# Fitting a helical minibinder to an MliC family protein

A phenylalanine is the landmark of this site on an MliC family protein from Alteromonadales. Its aromatic ring sits on a β-strand, among neighbouring strands and loops that carry a mixture of greasy, polar and charged side chains. The binder is a 78-residue helical miniprotein.

Target sequence: MKNTLIGILCGFSVLSCTSNVDDINTSKATKNTTFSCGEGGIVKAFYSVDGSQVALDVKLPMEQVDVKNVRLDQAISGSGARYINKEDRDVKYQWHTKADFALLDINPTSGKTISVSCSLN

Starting binder: SLMEAVIARGLALARRQMAYLDRNASEELKERFADQVSGIVLDFQREGGAEDPEKRRRFFSRIDRSFASIVRAEAERQ

Folding the sequences together gives this model.
């Protein structure tokens, strides 16, 4: 009776489809955007189709930063588009864009905050 | 560049203000301050004119006013 209907309806079709859609920012279509961040710095931003997530490839030679696939989630913002990583990381990132400009903040748990201003290529 | 130096000074001010908020404000209000500061920086980059003393003064003033607004919001929440 209830067990058969619940098991069939809930378990098989919707959750499988949802799991495939849960891919972060590597999903079907991404906008790929390159920013110049001064002194040879480059940030490449790969946005999910709905804009809810971004993956950053960050190369800041003067700061000795070279990291790939930094995954951030959209946060509430009064202007532009703002992305942060969840709180369970050793390093906190903020990527905030507005028009042709962006600010990248890298805040390690201990050590110096890095802030760089970037502009769209 | 002068723009980068002015922005760095503004961010240093905001970091001192955030240290105060770490002890005295909710996470929601700290996140609101972080958002407001980066928005102010981005607006300053777009406007330009870092060589203009009046534009520099307004930039720092906006950061201070944002901070004061957060402190008031925290006081009202208590």
């Amino acid at each position: 009776m209830k067990n058969t209907l619940i098991g069939i309806l809930c378990g098989f079709s919707v959750l499988s489809c949802t799991s495939n859609v849960d891919d972060i920012n590597t999903s079907k279509a991404t906008k790929n955007t390159t920013f110049s961040c001064g002194e040879g710095g480059i940030v490449k931003a790969f946005y999910s189709v709905d804009g809810s997530q971004v993956a950053l490839d960050v190369k800041l030679p003067m700061e000795q930063v070279d990291v790939k696939n930094v995954r951030l989630d959209q946060a509430i913002s009064g202007s532009g588009a703002r992305y942060i990583n969840k709180e369970d990381r050793d390093v906190k990132y903020q990527w905030h864009t507005k028009a042709d400009f962006a600010l990248l903040d890298i805040n390690p748990t201990s050590g110096k905050t890095i802030s760089v201003s970037c502009s769209l290529n | 560049s002068l723009m980068e130096a002015v922005i760095a000074r503004g961010l240093a001010l905001a970091r001192r203000q955030m240290a105060y908020l770490d002890r005295n404000a909710s996470e929601e209000l700290k996140e609101r301050f972080a958002d407001q500061v980066s928005g102010i920086v981005l607006d300053f980059q777009r406007e330009g004119g870092a060589e203009d003393p009046e534009k520099r003064r307004r930039f720092f003033s906006r950061i201070d006013r944002s901070f004061a607004s957060i402190v008031r919001a925290e006081a009202e929440r208590q």

Every structure described here, and every gain, loss or lack of change, is estimated by computation rather than measured. Each step makes substitutions in the running best design and is judged against it.

## 1. L42I and R46N

Both substitutions fall in the binder's second helix. Leu42 nestles among the target's His96, Thr97, Lys98, Phe101 and Ala102, while Arg46 leans on target Phe101 and brings its positive charge near that of Lys98.

The modelled interface deteriorates sharply, and the starting design remains the running best. The variant has no reliable placement on the target. Isoleucine branches closer to the backbone than leucine and may fit this niche badly, but the shorter Asn46 could also be responsible.

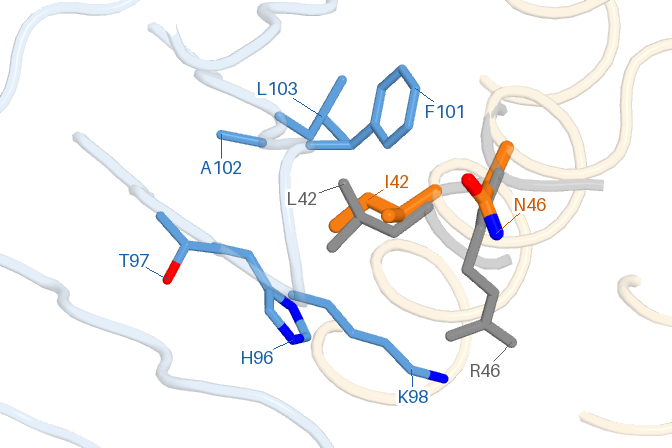
L42I and R46N near target His96, Lys98 and Phe101, with old side chains in gray, new ones in orange and target residues in blue. Dashes in these pictures mark polar contacts in a single prediction; the text goes by what most predictions agree on, which may be fewer bonds.

## 2. L11K and R46M

Leu11, in the binder's first helix, rests against target Leu103 and Ser115. Arg46 again starts beside target Phe101 and Lys98.

This variant is a better predicted binder and becomes the running best. Lys11 hydrogen-bonds to the side chain and backbone of target Ser115, and to Ser117. Met46 lies against target Lys98, Ala99 and Phe101. Elsewhere, binder Glu27 gains a salt bridge to target Lys92, and binder Glu4 no longer sits near the similarly charged target Glu39.

Lysine plausibly suits the serine hydroxyls better than leucine does, while methionine covers the aromatic ring without repelling Lys98. How the benefit divides between them is unknown.

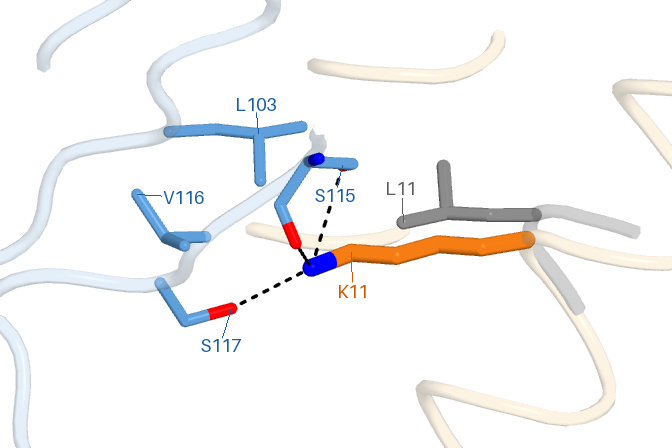
L11K beside target Leu103, Ser115, Val116 and Ser117.

## 3. D35E and D43Y

These substitutions alter acidic residues of the second helix. Binder Asp35 hydrogen-bonds to target Ser77 and the backbone of Gly78, and pairs with Arg82. Binder Asp43 forms a salt bridge with target Lys98.

Together they are predicted to impair binding severely, and no trustworthy complex emerges. Glutamate keeps the charge but may overreach the loop, and tyrosine cannot form the salt bridge. Neither is carried forward.

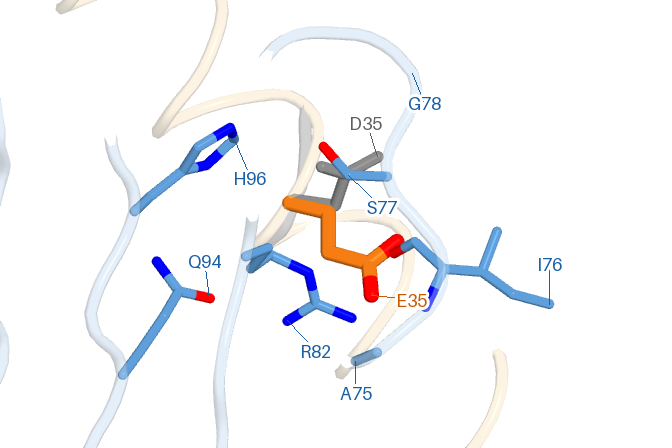
D35E, laid onto the earlier design's pose, near target Ser77, Gly78 and Arg82.

## 4. D43Q

Here only binder Asp43 changes, exchanging the carboxylate that pairs with target Lys98 for a neutral amide.

The modelled interaction gets much weaker, with no dependable binding arrangement, so Asp43 stays. Glutamine can still hydrogen-bond, which suggests that polarity is not enough and that aspartate's charge, perhaps with its shorter reach, is what counts. Losing this residue could by itself account for step 3.

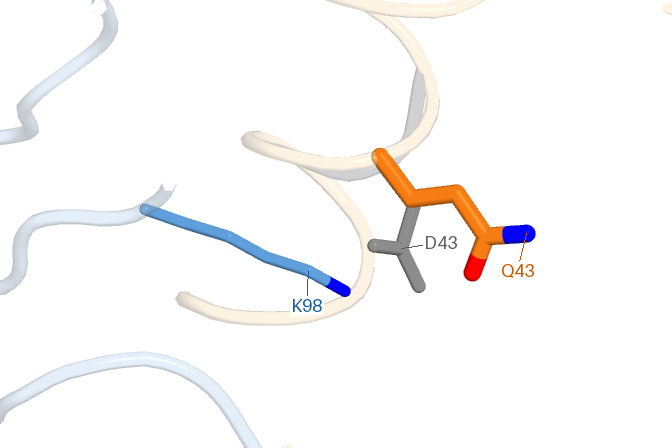
D43Q, laid onto the earlier design's pose, opposite target Lys98.

## 5. A34W and Q45P

In the binder's second helix, Ala34 only grazes target Arg82 and Gln94, and Gln45 lies against target Phe101.

The result is a far poorer predicted binder and is set aside. Yet Trp34 contacts target Gln94 and hydrogen-bonds to Asp105, Pro45 still touches Phe101, and binder Leu42 reaches target Leu103. These contacts do not explain the loss. Proline lacks the backbone NH that a helix needs and is the natural suspect, though tryptophan's bulk may contribute.

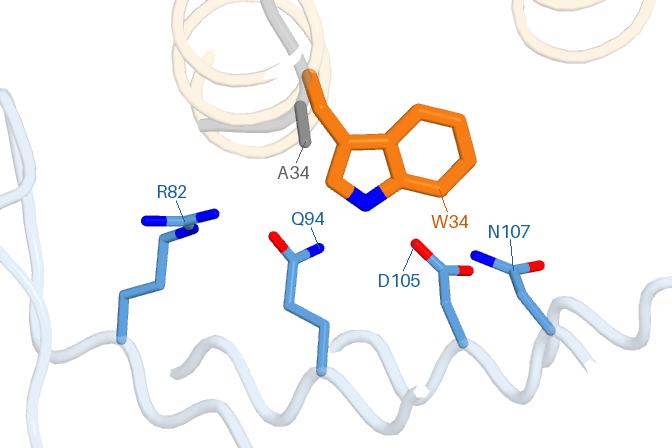
A34W near target Arg82, Gln94, Asp105 and Asn107.

## 6. R15Q and L42Y

Arg15, in the binder's first helix, touches target Thr113. Binder Leu42 occupies its niche between target His96 and Phe101.

Predicted binding is much weaker, and the running best stands. The variant cannot be positioned with any certainty. Tyrosine's rigid ring and hydroxyl may be too much for a space that accommodates leucine, although Gln15 is not tested separately.

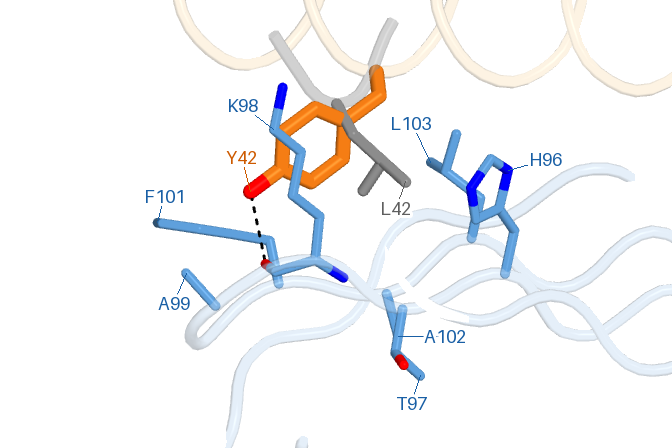
L42Y among target His96, Lys98, Phe101 and Leu103.

## 7. R15L and D35S

This step changes binder Arg15, next to target Thr113, and binder Asp35, which engages target Ser77, Gly78 and Arg82.

The modelled interface deteriorates greatly, and both substitutions are dropped. Leu15 just brushes Thr113. Ser35 hydrogen-bonds to the backbone of target Ile76 and still touches Arg82, but the bonds to Ser77 and Gly78 disappear along with the salt bridge. Losing that network is the likelier cause, since a small neutral hydroxyl is a limited stand-in for a carboxylate.

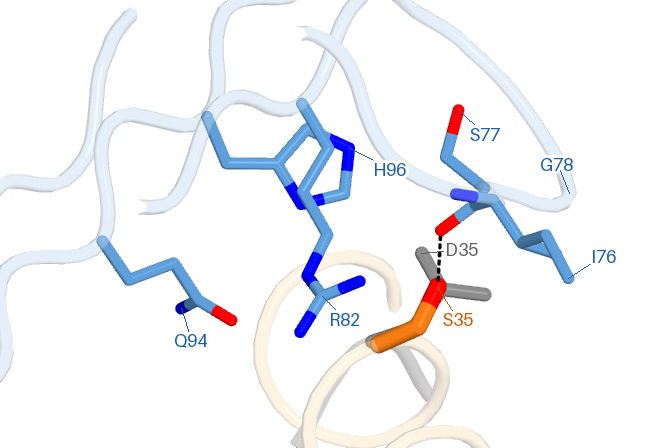
D35S beside target Ile76, Ser77, Gly78 and Arg82.

## 8. E31K and D43Y

Both original residues form salt bridges from the second helix: binder Glu31 with target Arg82, and binder Asp43 with target Lys98.

The variant is predicted to bind far more weakly and is not kept. No credible docked structure results. Lys31 would put a positive charge near an arginine, but replacing Asp43 is already costly alone, so this step says little about position 31.

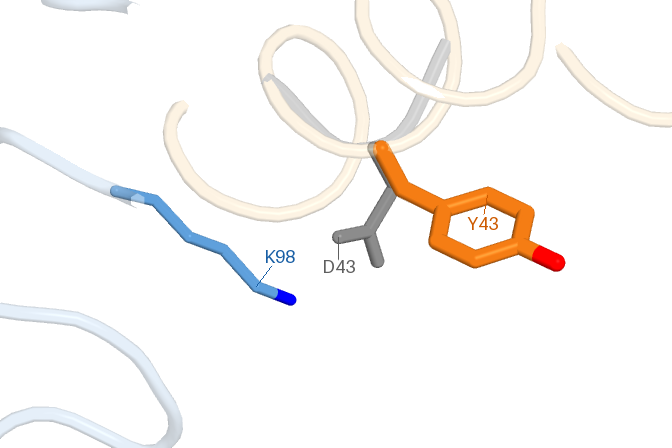
D43Y, laid onto the earlier design's pose, opposite target Lys98.

## 9. A34Q and L42Y

Binder Ala34, in glancing contact with target Arg82 and Gln94, becomes glutamine. Binder Leu42, set against the target stretch from His96 to Ala102, becomes tyrosine.

The modelled interaction again weakens drastically, leaving the placement unresolved and the running best unchanged. Tyr42 has now fared badly with different partner substitutions, which strengthens the inference that it does not fit.

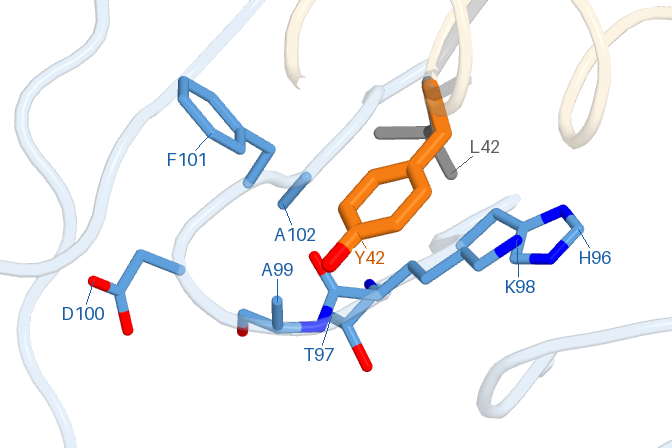
L42Y, laid onto the earlier design's pose, near target His96, Lys98 and Phe101.

## 10. Q45M

Binder Gln45 presents a polar side chain to the ring of target Phe101. Methionine is similar in length but hydrophobic.

The substitution is predicted to improve binding and joins the running best. Met45 keeps the Phe101 contact and extends to target Ser117. Binder Leu42 also reaches target Leu103, while binder Lys11 gives up its bond to the Ser115 backbone. A flexible thioether probably suits the aromatic surface better than an amide, which is harder to strip of water.

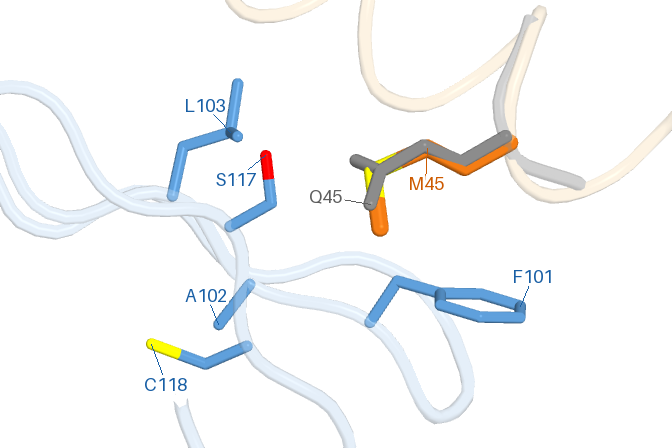
Q45M near target Phe101, Leu103 and Ser117.

## 11. R15E

This substitution reverses the charge of binder Arg15, which makes no lasting contact with the target in the running best.

The variant is a poorer predicted binder, so arginine stays. Glu15 only skims target Thr113, and direct contacts do not account for the decline. A longer-range effect of the new negative charge is possible.

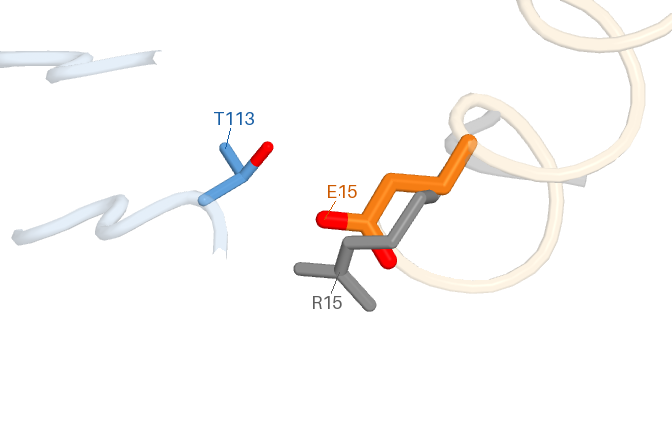
R15E near target Thr113.

## 12. M3E and V37K

Neither Met3, in the binder's first helix, nor Val37, in its second, touches the target consistently.

With both replaced, the design is predicted to bind more tightly and becomes the running best. Lys37 forms a salt bridge with target Asp105, and binder Lys11 regains its bond to the target Ser115 backbone. Glu3 stays clear of the target. The new charge pair is the most plausible source of the gain, since lysine has reach and charge that valine lacks, but an indirect contribution from Glu3 cannot be excluded.

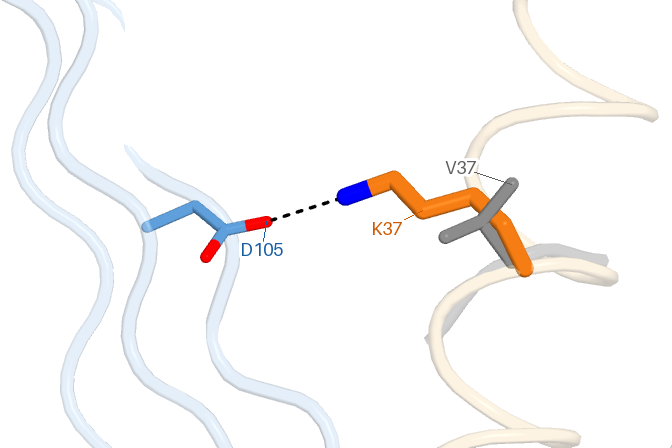
V37K opposite target Asp105.

## 13. D35N and K37R

Binder Asp35 hydrogen-bonds to target Ser77 and Gly78 and lies against Arg82. Binder Lys37 pairs with target Asp105.

These chemically modest changes are predicted to impair binding heavily, and neither is retained. Arg37 preserves the salt bridge, whereas Asn35 touches Ser77 and Arg82 but loses the hydrogen bonds to the loop. As in step 7, this points toward position 35, where a similar shape apparently cannot replace the carboxylate.

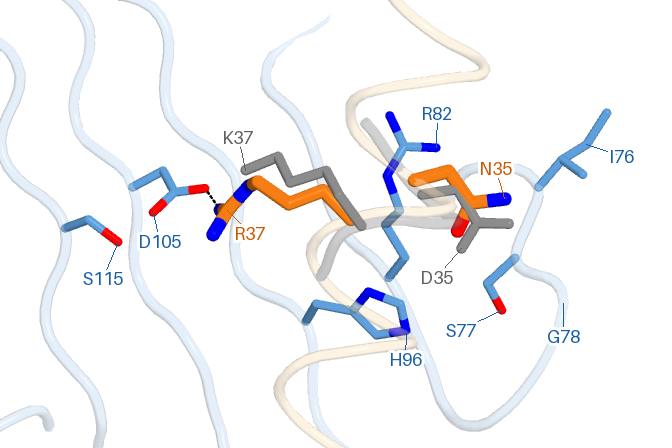
D35N and K37R near target Ser77, Gly78, Arg82 and Asp105.

## 14. S38T and L42I

Binder Ser38 hydrogen-bonds to target Gln94 and His96. A helical turn away, binder Leu42 fills its niche, which now includes target Leu103.

The modelled interface deteriorates badly, and the running best is unchanged. The prediction settles on no convincing complex. Both new side chains are β-branched, which could crowd the contact and make the helix less favorable. Ile42 also features in the loss at step 1, so the effect of Thr38 remains uncertain.

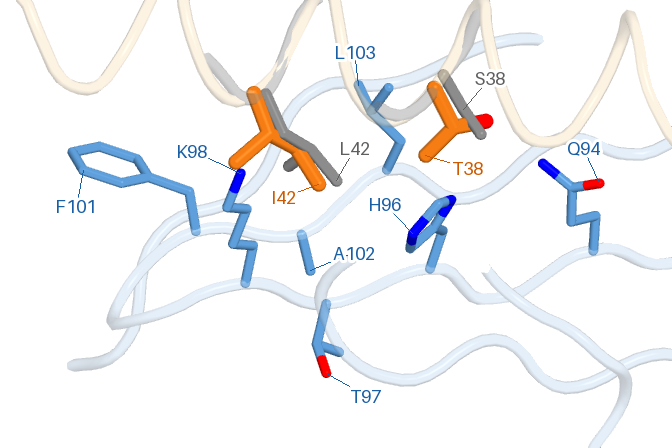
S38T and L42I, laid onto the earlier design's pose, near target Gln94, His96, Phe101 and Leu103.

## 15. R15W

Binder Arg15, now in faint contact with target Thr113, is replaced by a large neutral aromatic residue.

Predicted binding is essentially unchanged, and Arg15 is kept. Trp15 does settle against Thr113, but this peripheral contact seems to add little. The positive charge appears dispensable, suggesting that step 11 reflects the arrival of glutamate more than the removal of arginine.

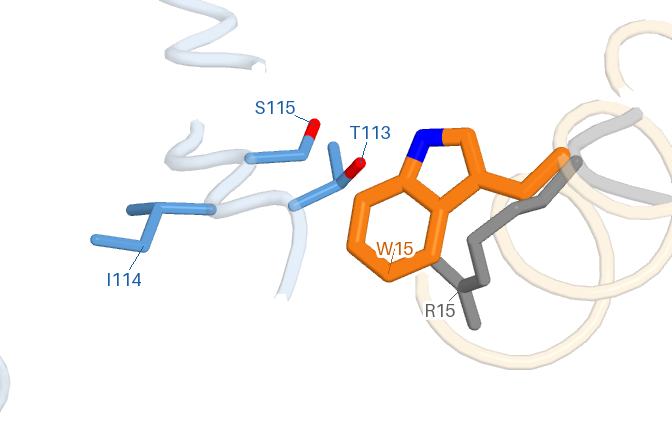
R15W beside target Thr113, Ile114 and Ser115.

## 16. M45P

Binder Met45, which lies against target Phe101 and Ser117, becomes proline.

The modelled interaction gets far weaker, with no reliable fit to the target, so Met45 stays. Proline probably distorts the helix that carries most of the interface, as well as shortening the side chain. Its effect alone supports the suspicion raised in step 5.

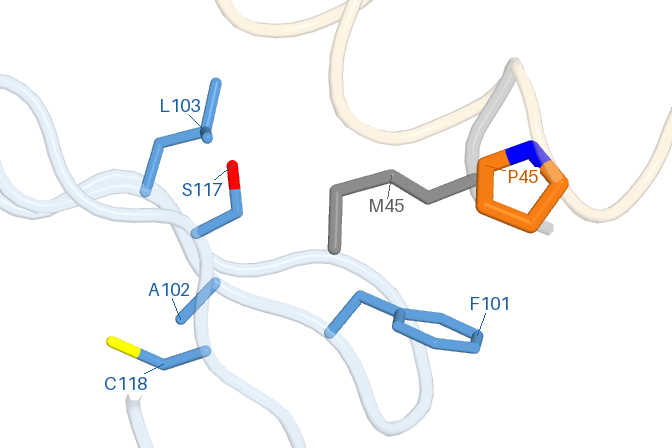
M45P, laid onto the earlier design's pose, near target Phe101, Leu103 and Ser117.

## What this target wants from a binder

The best design overall comes from step 12 and carries M3E, L11K, V37K, Q45M and R46M. It is a far better predicted binder than the start, and its interface is modelled with confidence.

Final binder: SLEEAVIARGKALARRQMAYLDRNASEELKERFADQKSGIVLDFMMEGGAEDPEKRRRFFSRIDRSFASIVRAEAERQ

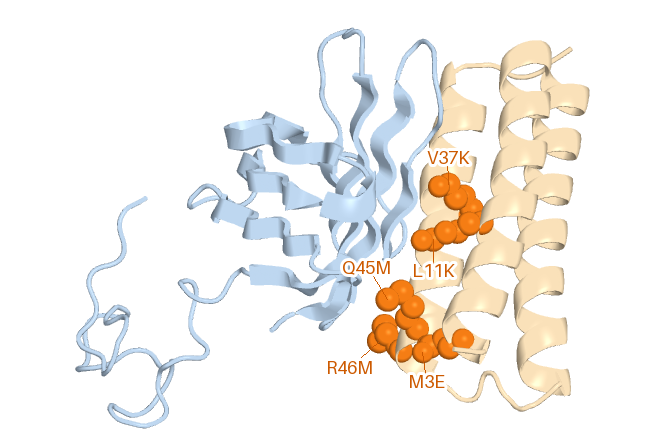
The whole final complex, with the target in pale blue, the binder in pale orange and side chains that differ from the start as orange spheres.

The predictions favor an unbroken second helix with a hydrophobic patch facing target Phe101 and Leu103. On the binder, that means leucine at 42, valine beside it at 41 (never varied), and methionines at 45 and 46. Of the adopted substitutions, only Met45 shows its benefit in isolation.

Around that patch, the predictions favor matched polar partners. Binder Asp43 pairs with target Lys98, Asp35 holds the target's Ser77–Gly78 loop next to Arg82, and Ser38 bonds to target Gln94 and His96. Binder Lys37 reaches target Asp105, and from the first helix Lys11 meets target Ser115 and Ser117.

The clearest changes to avoid are proline at binder position 45, removal of the aspartate at 43 and, less severely, glutamate at 15, where arginine and tryptophan serve about equally. Paired substitutions also argue against isoleucine or tyrosine at 42 and against replacing Asp35, even with its closest chemical relatives.